The target was an ester cyclase from Chloroflexota, or possibly one domain of it: MEHDPEPGVEPGIDGIKQMMNMFYSAFPDLKVTVNQLVAERDLVVGHMTTEGTQTGEFMGIPASGKKISITAMNMVRISNGKAAEHWGLANAMVMMQQLGVIPEQ

The starting binder was a nanobody, numbered sequentially along its chain: QVQLVESGGGLVQAGGSLRLSCTASGRTDSIYFMAWFRQAPGKERDRVSAIDTDGGEAWYHDSVKGRFTISRDNAKNTVYLQMNSLKPEDTAVYYCAAEVYDEAVGFLTFDYWGQGTQVTVSS

Predicted structure:
Amino acid sequence: MEHDPEPGVEPGIDGIKQMMNMFYSAFPDLKVTVNQLVAERDLVVGHMTTEGTQTGEFMGIPASGKKISITAMNMVRISNGKAAEHWGLANAMVMMQQLGVIPEQ
Amino acid sequence: QVQLVESGGGLVQAGGSLRLSCTASGRTDSIYFMAWFRQAPGKERDRVSAIDTDGGEAWYHDSVKGRFTISRDNAKNTVYLQMNSLKPEDTAVYYCAAEVYDEAVGFLTFDYWGQGTQVTVSS
């Protein structure tokens, strides 16, 4: 179960597929680095960095050739060795600044 | 766990064709997405094509649309990449990758990768 869905994204596996295609279409070189993991009982929280170069359209934003490097926090609940639930937060404001959609401070 | 084995790489003249295969073994029933990536020397690894294991929906990088076709044989747990009208810029190591829904892994990543197969397109 996804607890923090993006607007317009389907729930469950279909939503994950939708997100994968959206990001990799815009950033074919997308790379996710897991910086840190912490666990308590059946919960795992990851701090991650997502990097890529925008060579395709992303959410209506034309290809800019610009690079992103953003961080996210993801939490999953593990049930029977499988991810059963997901919570997520990402630095969307920072990404929009990096893509030149909104000004830097 | 899943294992991926690529085959079908080789040397071909520009304008020629190759067909890559990637066979999955292990816990293949949990795979929901398979993709081909390529990496040329000194370059980042780019997703070239992907296929949904349920509906067979395919995606292509703009640089290969109309020339490459991804397909899946569910009975053999194999995906193919038919590469036509090959150009020297298609030269790279091609990697098969798979994403599974029942692994505790990061968001927007691929859990399993093959060893890669070299494709070289001569002018």

All structures and binding effects here were model predictions, and experiments might show something different.

The first trial, Y101R/D102Q/A104G, was strongly disfavored by the calculation relative to the starting design, which remained the reference. In the binder's CDR3 loop, Y101 had rested against target I13, D102 against target K82, and A104 had grazed target I78. The variant could not be placed reliably on the target. Putting a positive charge beside hydrophobic I13 while removing an acid near K82 may have contributed.

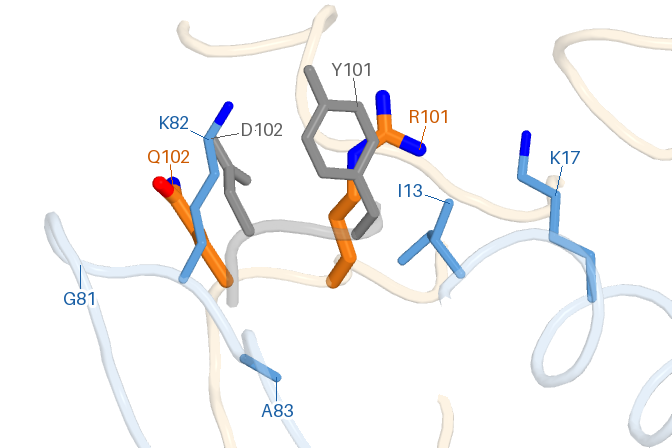
Y101R and D102Q near target I13, K17 and K82, with old side chains in gray, new ones in orange and target residues in blue. Only one of the repeated predictions is pictured each time, with dashes for its possible hydrogen bonds; only those that persist from model to model count as bonds in the text.

With D52G/D54M/F110L, predicted affinity was far lower. In CDR2, D52 had formed a salt bridge with target K17 and D54 had brushed the same lysine, while F110 in CDR3 had lain against target M20 and Y24. No dependable pose emerged, plausibly because both acids and an aromatic contact disappeared together.

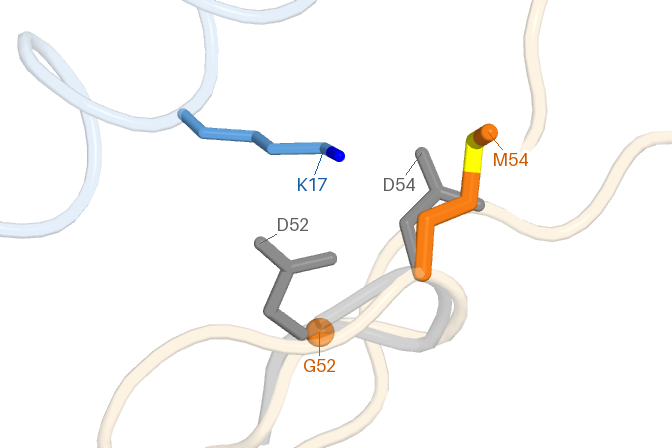
D54M and D52G beside target K17, with the variant laid onto the earlier design's pose.

E57T/L108P was predicted to be severely damaging. E57 in CDR2 had no lasting contact, but L108 in CDR3 had nestled among target M19, M20, F23 and L30, with a backbone hydrogen bond to target Y24. Proline restricts the backbone and lacks an amide hydrogen, making it the likelier reason that the pose became uncertain.

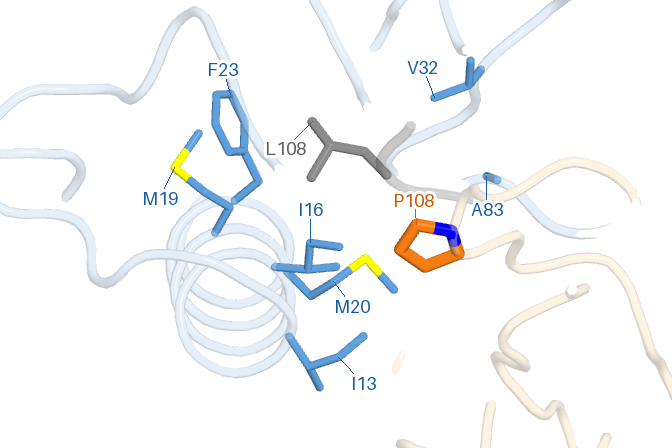
L108P near target M19, M20 and F23, with the variant laid onto the earlier design's pose.

The W59Q/G106F/L108V variant was expected to be a much weaker binder. W59 in CDR2 had touched and hydrogen-bonded to target S25, whereas G106 in CDR3 had no steady partner. The model found no convincing arrangement. Losing the tryptophan, shortening L108 and replacing a flexible glycine with a bulky ring were all possible causes.

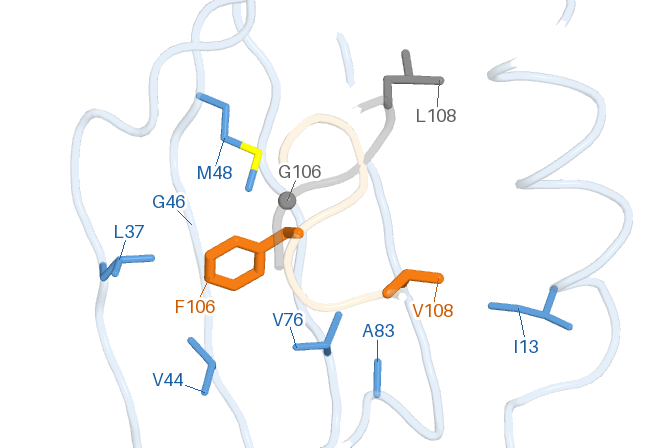
G106F and L108V, with target L37, V44, M48 and V76.

The calculation also heavily disfavored Y32K/E103A/T109G. Y32 in CDR1 had covered target I13, I16 and K17. In CDR3, E103 had only skimmed target A83, and T109 target M20, Y24 and V32. The variant had no reliable pose; a lysine may have been ill suited to a patch of isoleucines bordered by another lysine.

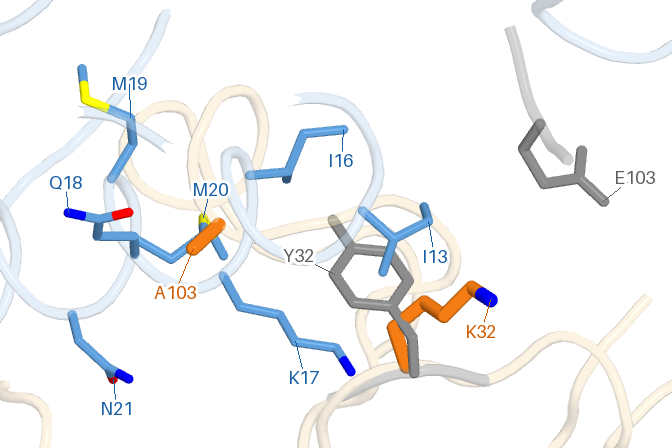
Y32K and E103A, with target I13, I16 and K17 and the variant laid onto the earlier design's pose.

Predicted affinity was again much lower with Y32L/A104F. Leucine kept binder position 32 hydrophobic, a reasonable match for target I13 and I16, while phenylalanine added bulk where A104 had just reached target I78. Crowding was conceivable, but without a trustworthy pose the contacts could not explain the result.

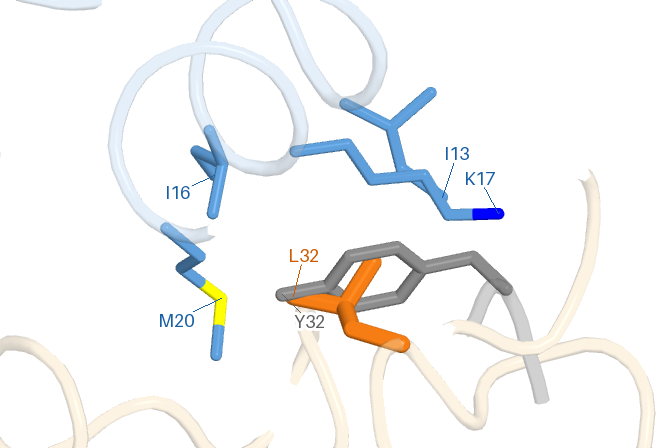
Y32L beside target I13, I16, K17 and M20.

Y101F/G106L/L108R was predicted to be highly damaging, and the starting design stayed the reference. Y101, next to target I13, lost only its hydroxyl, and G106 gained a side chain. L108R, however, put a charge where leucine had met the nonpolar target M19, M20, F23 and L30, which might explain why no clear pose was found.

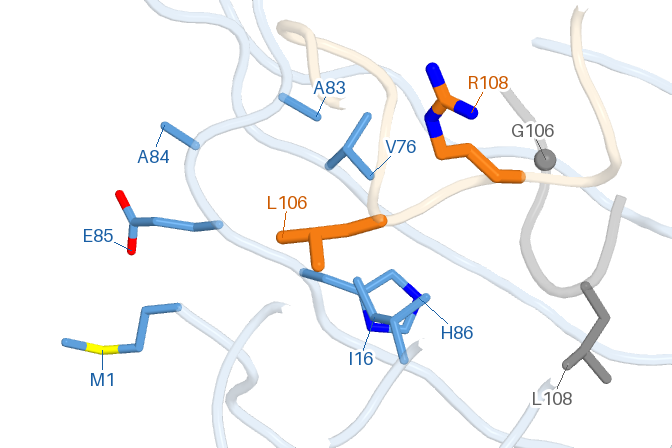
L108R and G106L, with target I16, V76, A83 and H86 and the variant laid onto the earlier design's pose.

The eighth trial, Y32Q/F33S/T109W, was favored by the calculation and became the reference. In CDR1, Q32 only brushed target I13 and K17, and S33 gave up the contact F33 had made with target M20. W109, replacing a marginally engaged threonine, leaned on target K17.

The pose shifted as well. Binder E103 gained a salt bridge to target K82, L108 moved from target M20 to V34, and F110 left target M20 and Y24. Smaller CDR1 side chains may have let CDR3 settle differently, although no single replacement could be credited.

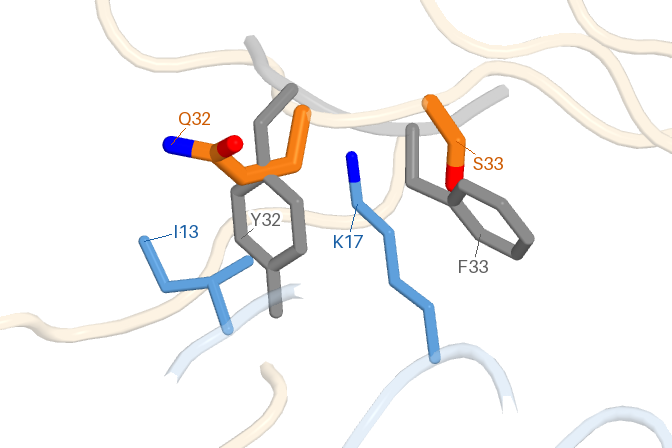
Y32Q and F33S near target I13 and K17, with the old binder laid onto the new pose.

Against this reference, S33F/Y101E was expected to be a far weaker binder. It restored the ring at binder position 33, where serine had no steady contact, and replaced a tyrosine lying on target I13 and I16 with an acid. The pose became unreliable, perhaps because the ring no longer fitted or because that hydrophobic contact was lost.

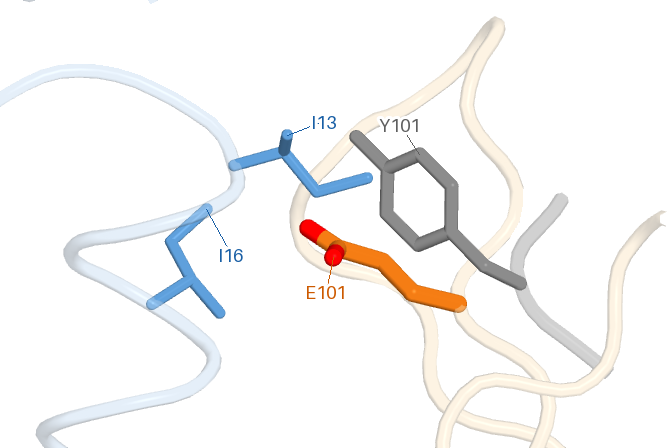
Y101E beside target I13 and I16.

For W59Y/E103W/G106I, predicted affinity was sharply lower. W59 had spanned target N21, Y24 and S25, and G106 had sat lightly against target I16 and A83. E103 had supplied the salt bridge to target K82 and a backbone hydrogen bond to target A83. Removing that charge while enlarging two loop residues could account for the lack of a settled pose.

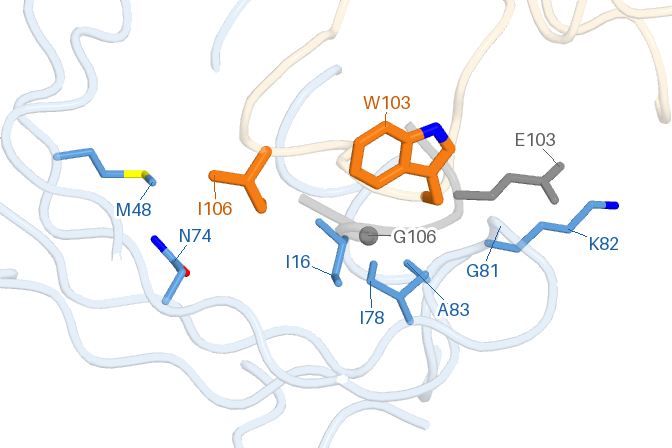
E103W and G106I, with target I16, I78, K82 and A83.

D52R/G106N was strongly disfavored by the calculation too, leaving the reference unchanged. Arginine replaced the acid paired with target K17, probably turning attraction into repulsion, and asparagine may have needed more room than glycine near target I16 and A83. The model could not position this variant with any certainty.

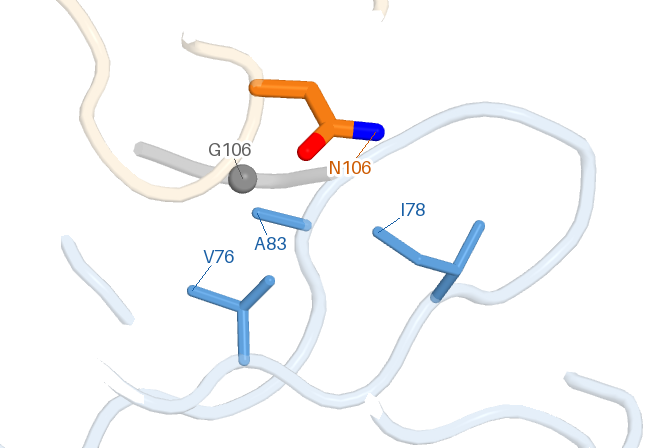
G106N near target V76, I78 and A83.

The twelfth trial, Y101D/W109T, was predicted to be advantageous and was carried forward as the reference. Binder residue 101 left target I13 and I16 to form a salt bridge with target K82, while E103 lost its own. Position 109 returned to threonine and exchanged target K17 for V32.

As the pose shifted, binder A104 reached target V44, V105 reached target M48, and F107 gained target I16 while leaving L37 and G46. The benefit may have come from this nonpolar fit, the new charge pairing, or both.

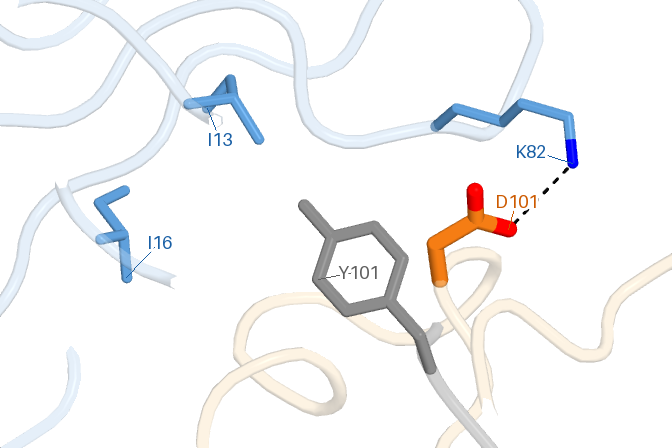
Y101D, with target I13, I16 and K82.

W59Q/F107Y/L108S gave a much lower predicted affinity than the new reference. F107 had sat among target I16, V76, A83 and H86, L108 against target M20, M48 and N74, and W59 along target N21, Y24 and S25. Each replacement made an interface side chain more polar, which together probably explained the absence of a credible pose.

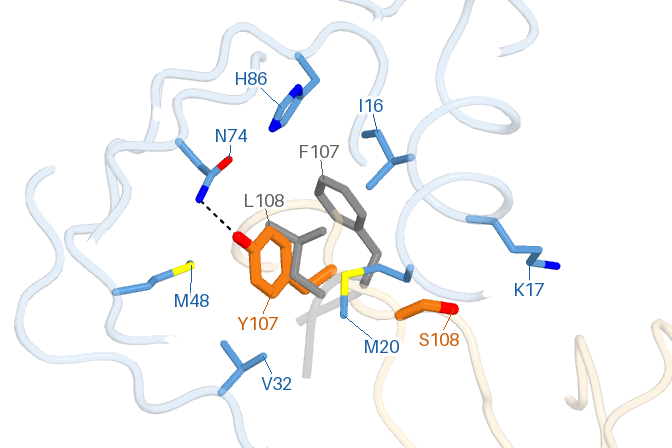
F107Y and L108S, with target I16, M20, M48, N74 and H86.

S30F/W59F/D101K was expected to be a weaker binder. Position 30 in CDR1 made no steady contact before or after. F59 kept target N21 but lost Y24 and the hydrogen bond to S25, which phenylalanine's ring cannot make, and framework H61 also let go of target S25. Meanwhile K101 faced target K82 with a like charge. Either disruption could have been responsible.

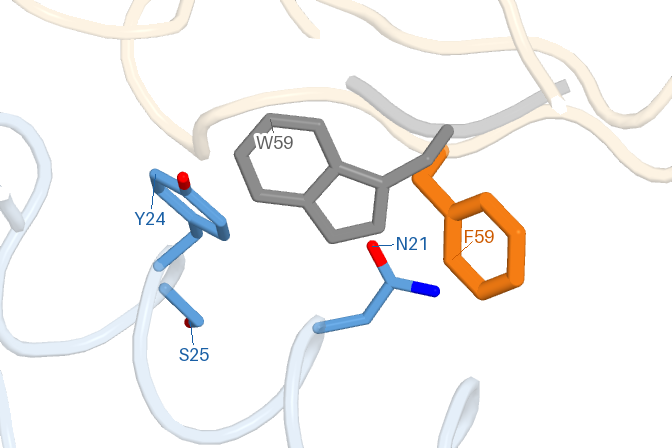
W59F beside target N21, Y24 and S25.

D101E/D102S/L108Q was predicted to be tolerated, with about the same affinity, and was not carried forward. E101 lost the salt bridge to target K82 and merely grazed target G81, which residue 102 no longer reached. Q108 retained only target M20. In the shifted pose, binder F107 traded target A83 and H86 for M48 and N74, possibly covering for the missing leucine.

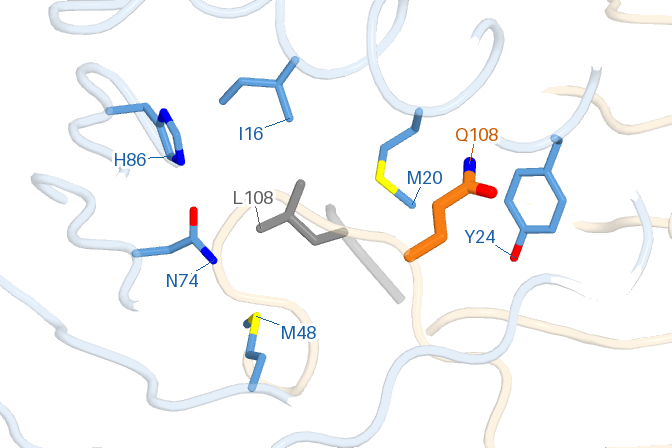
L108Q, with target M20, Y24, M48 and N74.

The calculation disfavored D101Y/F110D. The restored tyrosine returned to target I13 at the expense of the K82 salt bridge, and D110 scarcely reached target Y24, against which phenylalanine had rested. Binder A104 and V105 also lost target V44 and M48, although F107 picked up M48 while leaving A83. Poorer hydrophobic contact along CDR3 was a plausible cause.

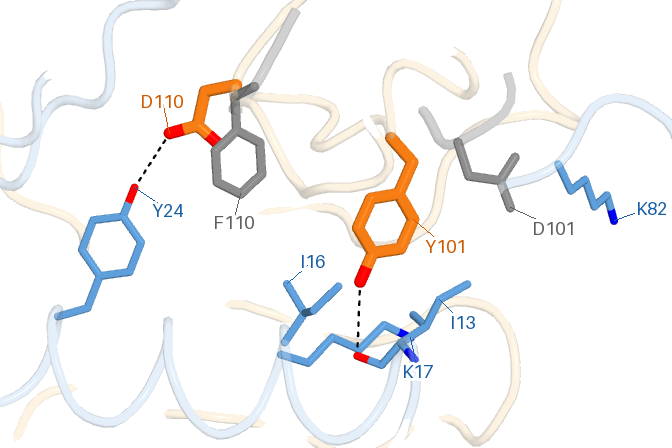
D101Y and F110D, with target I13, Y24 and K82.

Predicted affinity was essentially unchanged by D52E/D101P/F107L, so the reference stood. E52 preserved the salt bridge to target K17, and L107 found nonpolar partners in target I13 and A83. P101 had no steady contact, suggesting again that the salt bridge to target K82 could be spared in some combinations.

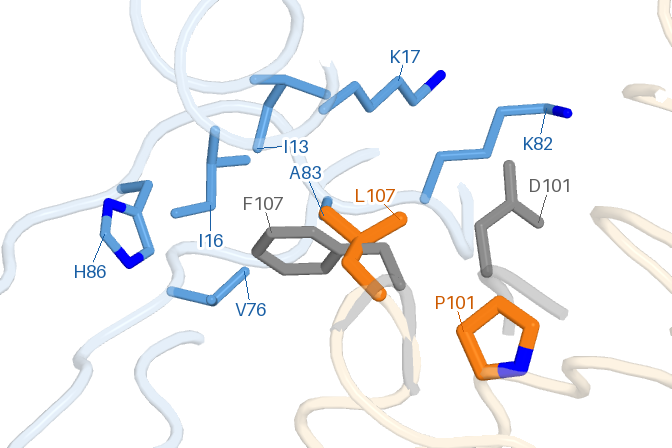
F107L and D101P, with target I13, I16, K82 and A83.

D102I/F107D/T109W was predicted to be very damaging. I102 lost a faint contact with target G81, and W109 moved from target V32 to V34 and M48. D107 held none of phenylalanine's partners, and the salt bridge from binder D101 to target K82 vanished. Since tryptophan at 109 had appeared in a favored design, the likelier problem was a charge at the largely nonpolar site of F107.

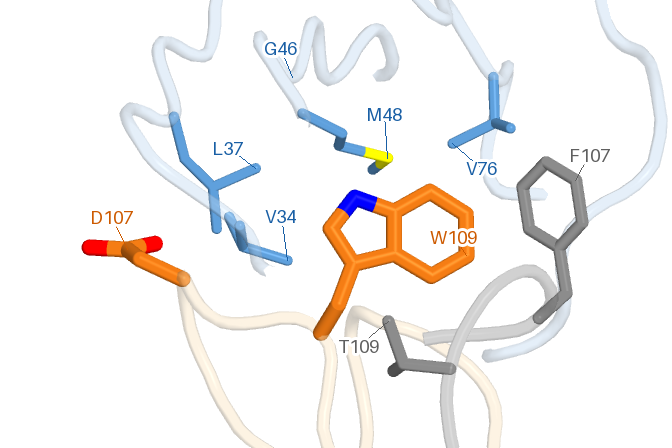
F107D and T109W, with target V34, L37, M48 and V76 and the old binder laid onto the new pose.

D52E/F107I was expected to bind about as well as the reference and did not replace it. E52 touched target K17, this time without a salt bridge, and came near the like-charged target D14. I107 kept only target A83, and binder L108 lost target M20. The reduced contacts did not explain the unchanged outcome.

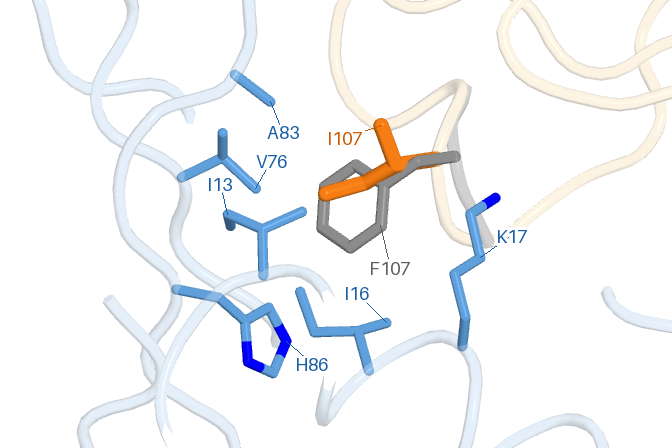
F107I, with target I16, V76, A83 and H86.

The best design overall therefore came from the twelfth trial. It carried Y32Q/F33S/Y101D, had a confidently modelled interface, and was expected to be a far stronger binder than the starting nanobody: QVQLVESGGGLVQAGGSLRLSCTASGRTDSIQSMAWFRQAPGKERDRVSAIDTDGGEAWYHDSVKGRFTISRDNAKNTVYLQMNSLKPEDTAVYYCAAEVDDEAVGFLTFDYWGQGTQVTVSS

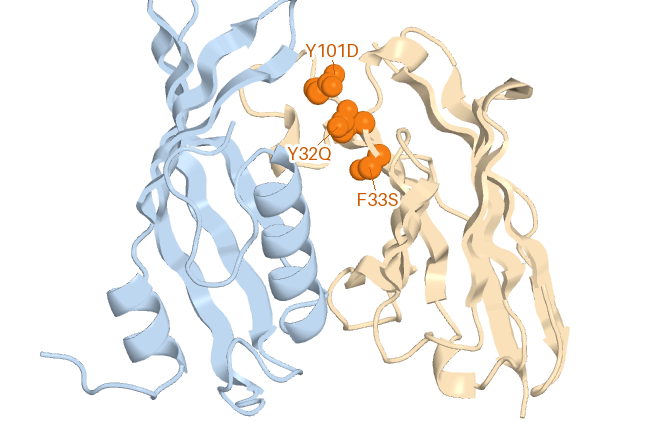
The final complex, with the target in pale blue, the binder in pale orange and side chains that differ from the start as orange spheres.

Because replacements always came in groups, the lessons for individual positions remained inferences. The predictions favored a largely nonpolar CDR3 spread across the target's strands and adjoining helices: A104 on target V44, V105 on V34, L37 and M48, F107 on I16, V76, A83 and H86, L108 on M20, M48 and N74, T109 on V32, and F110 on Y24. Position 107 tolerated leucine or isoleucine, and 108 tolerated glutamine in one rearranged pose.

Around this core, the predictions favored tryptophan at binder position 59 against target N21, Y24 and S25, an acid at 52 facing target K17, and aspartate at 101 facing target K82, though neither salt bridge appeared indispensable. Glutamine at 32 and serine at 33 accompanied the preferred pose. The unaltered framework contributed too, with F37 on target Y24, E44 beside D29, D46 on P28, R47 hydrogen-bonded to N21 and P28, and H61 to S25.

The changes to avoid, judging from the disfavored variants, were positive charges facing the target's lysines, charged residues at binder positions 107, 108 or 110, loss of W59, and any side chain in place of G106.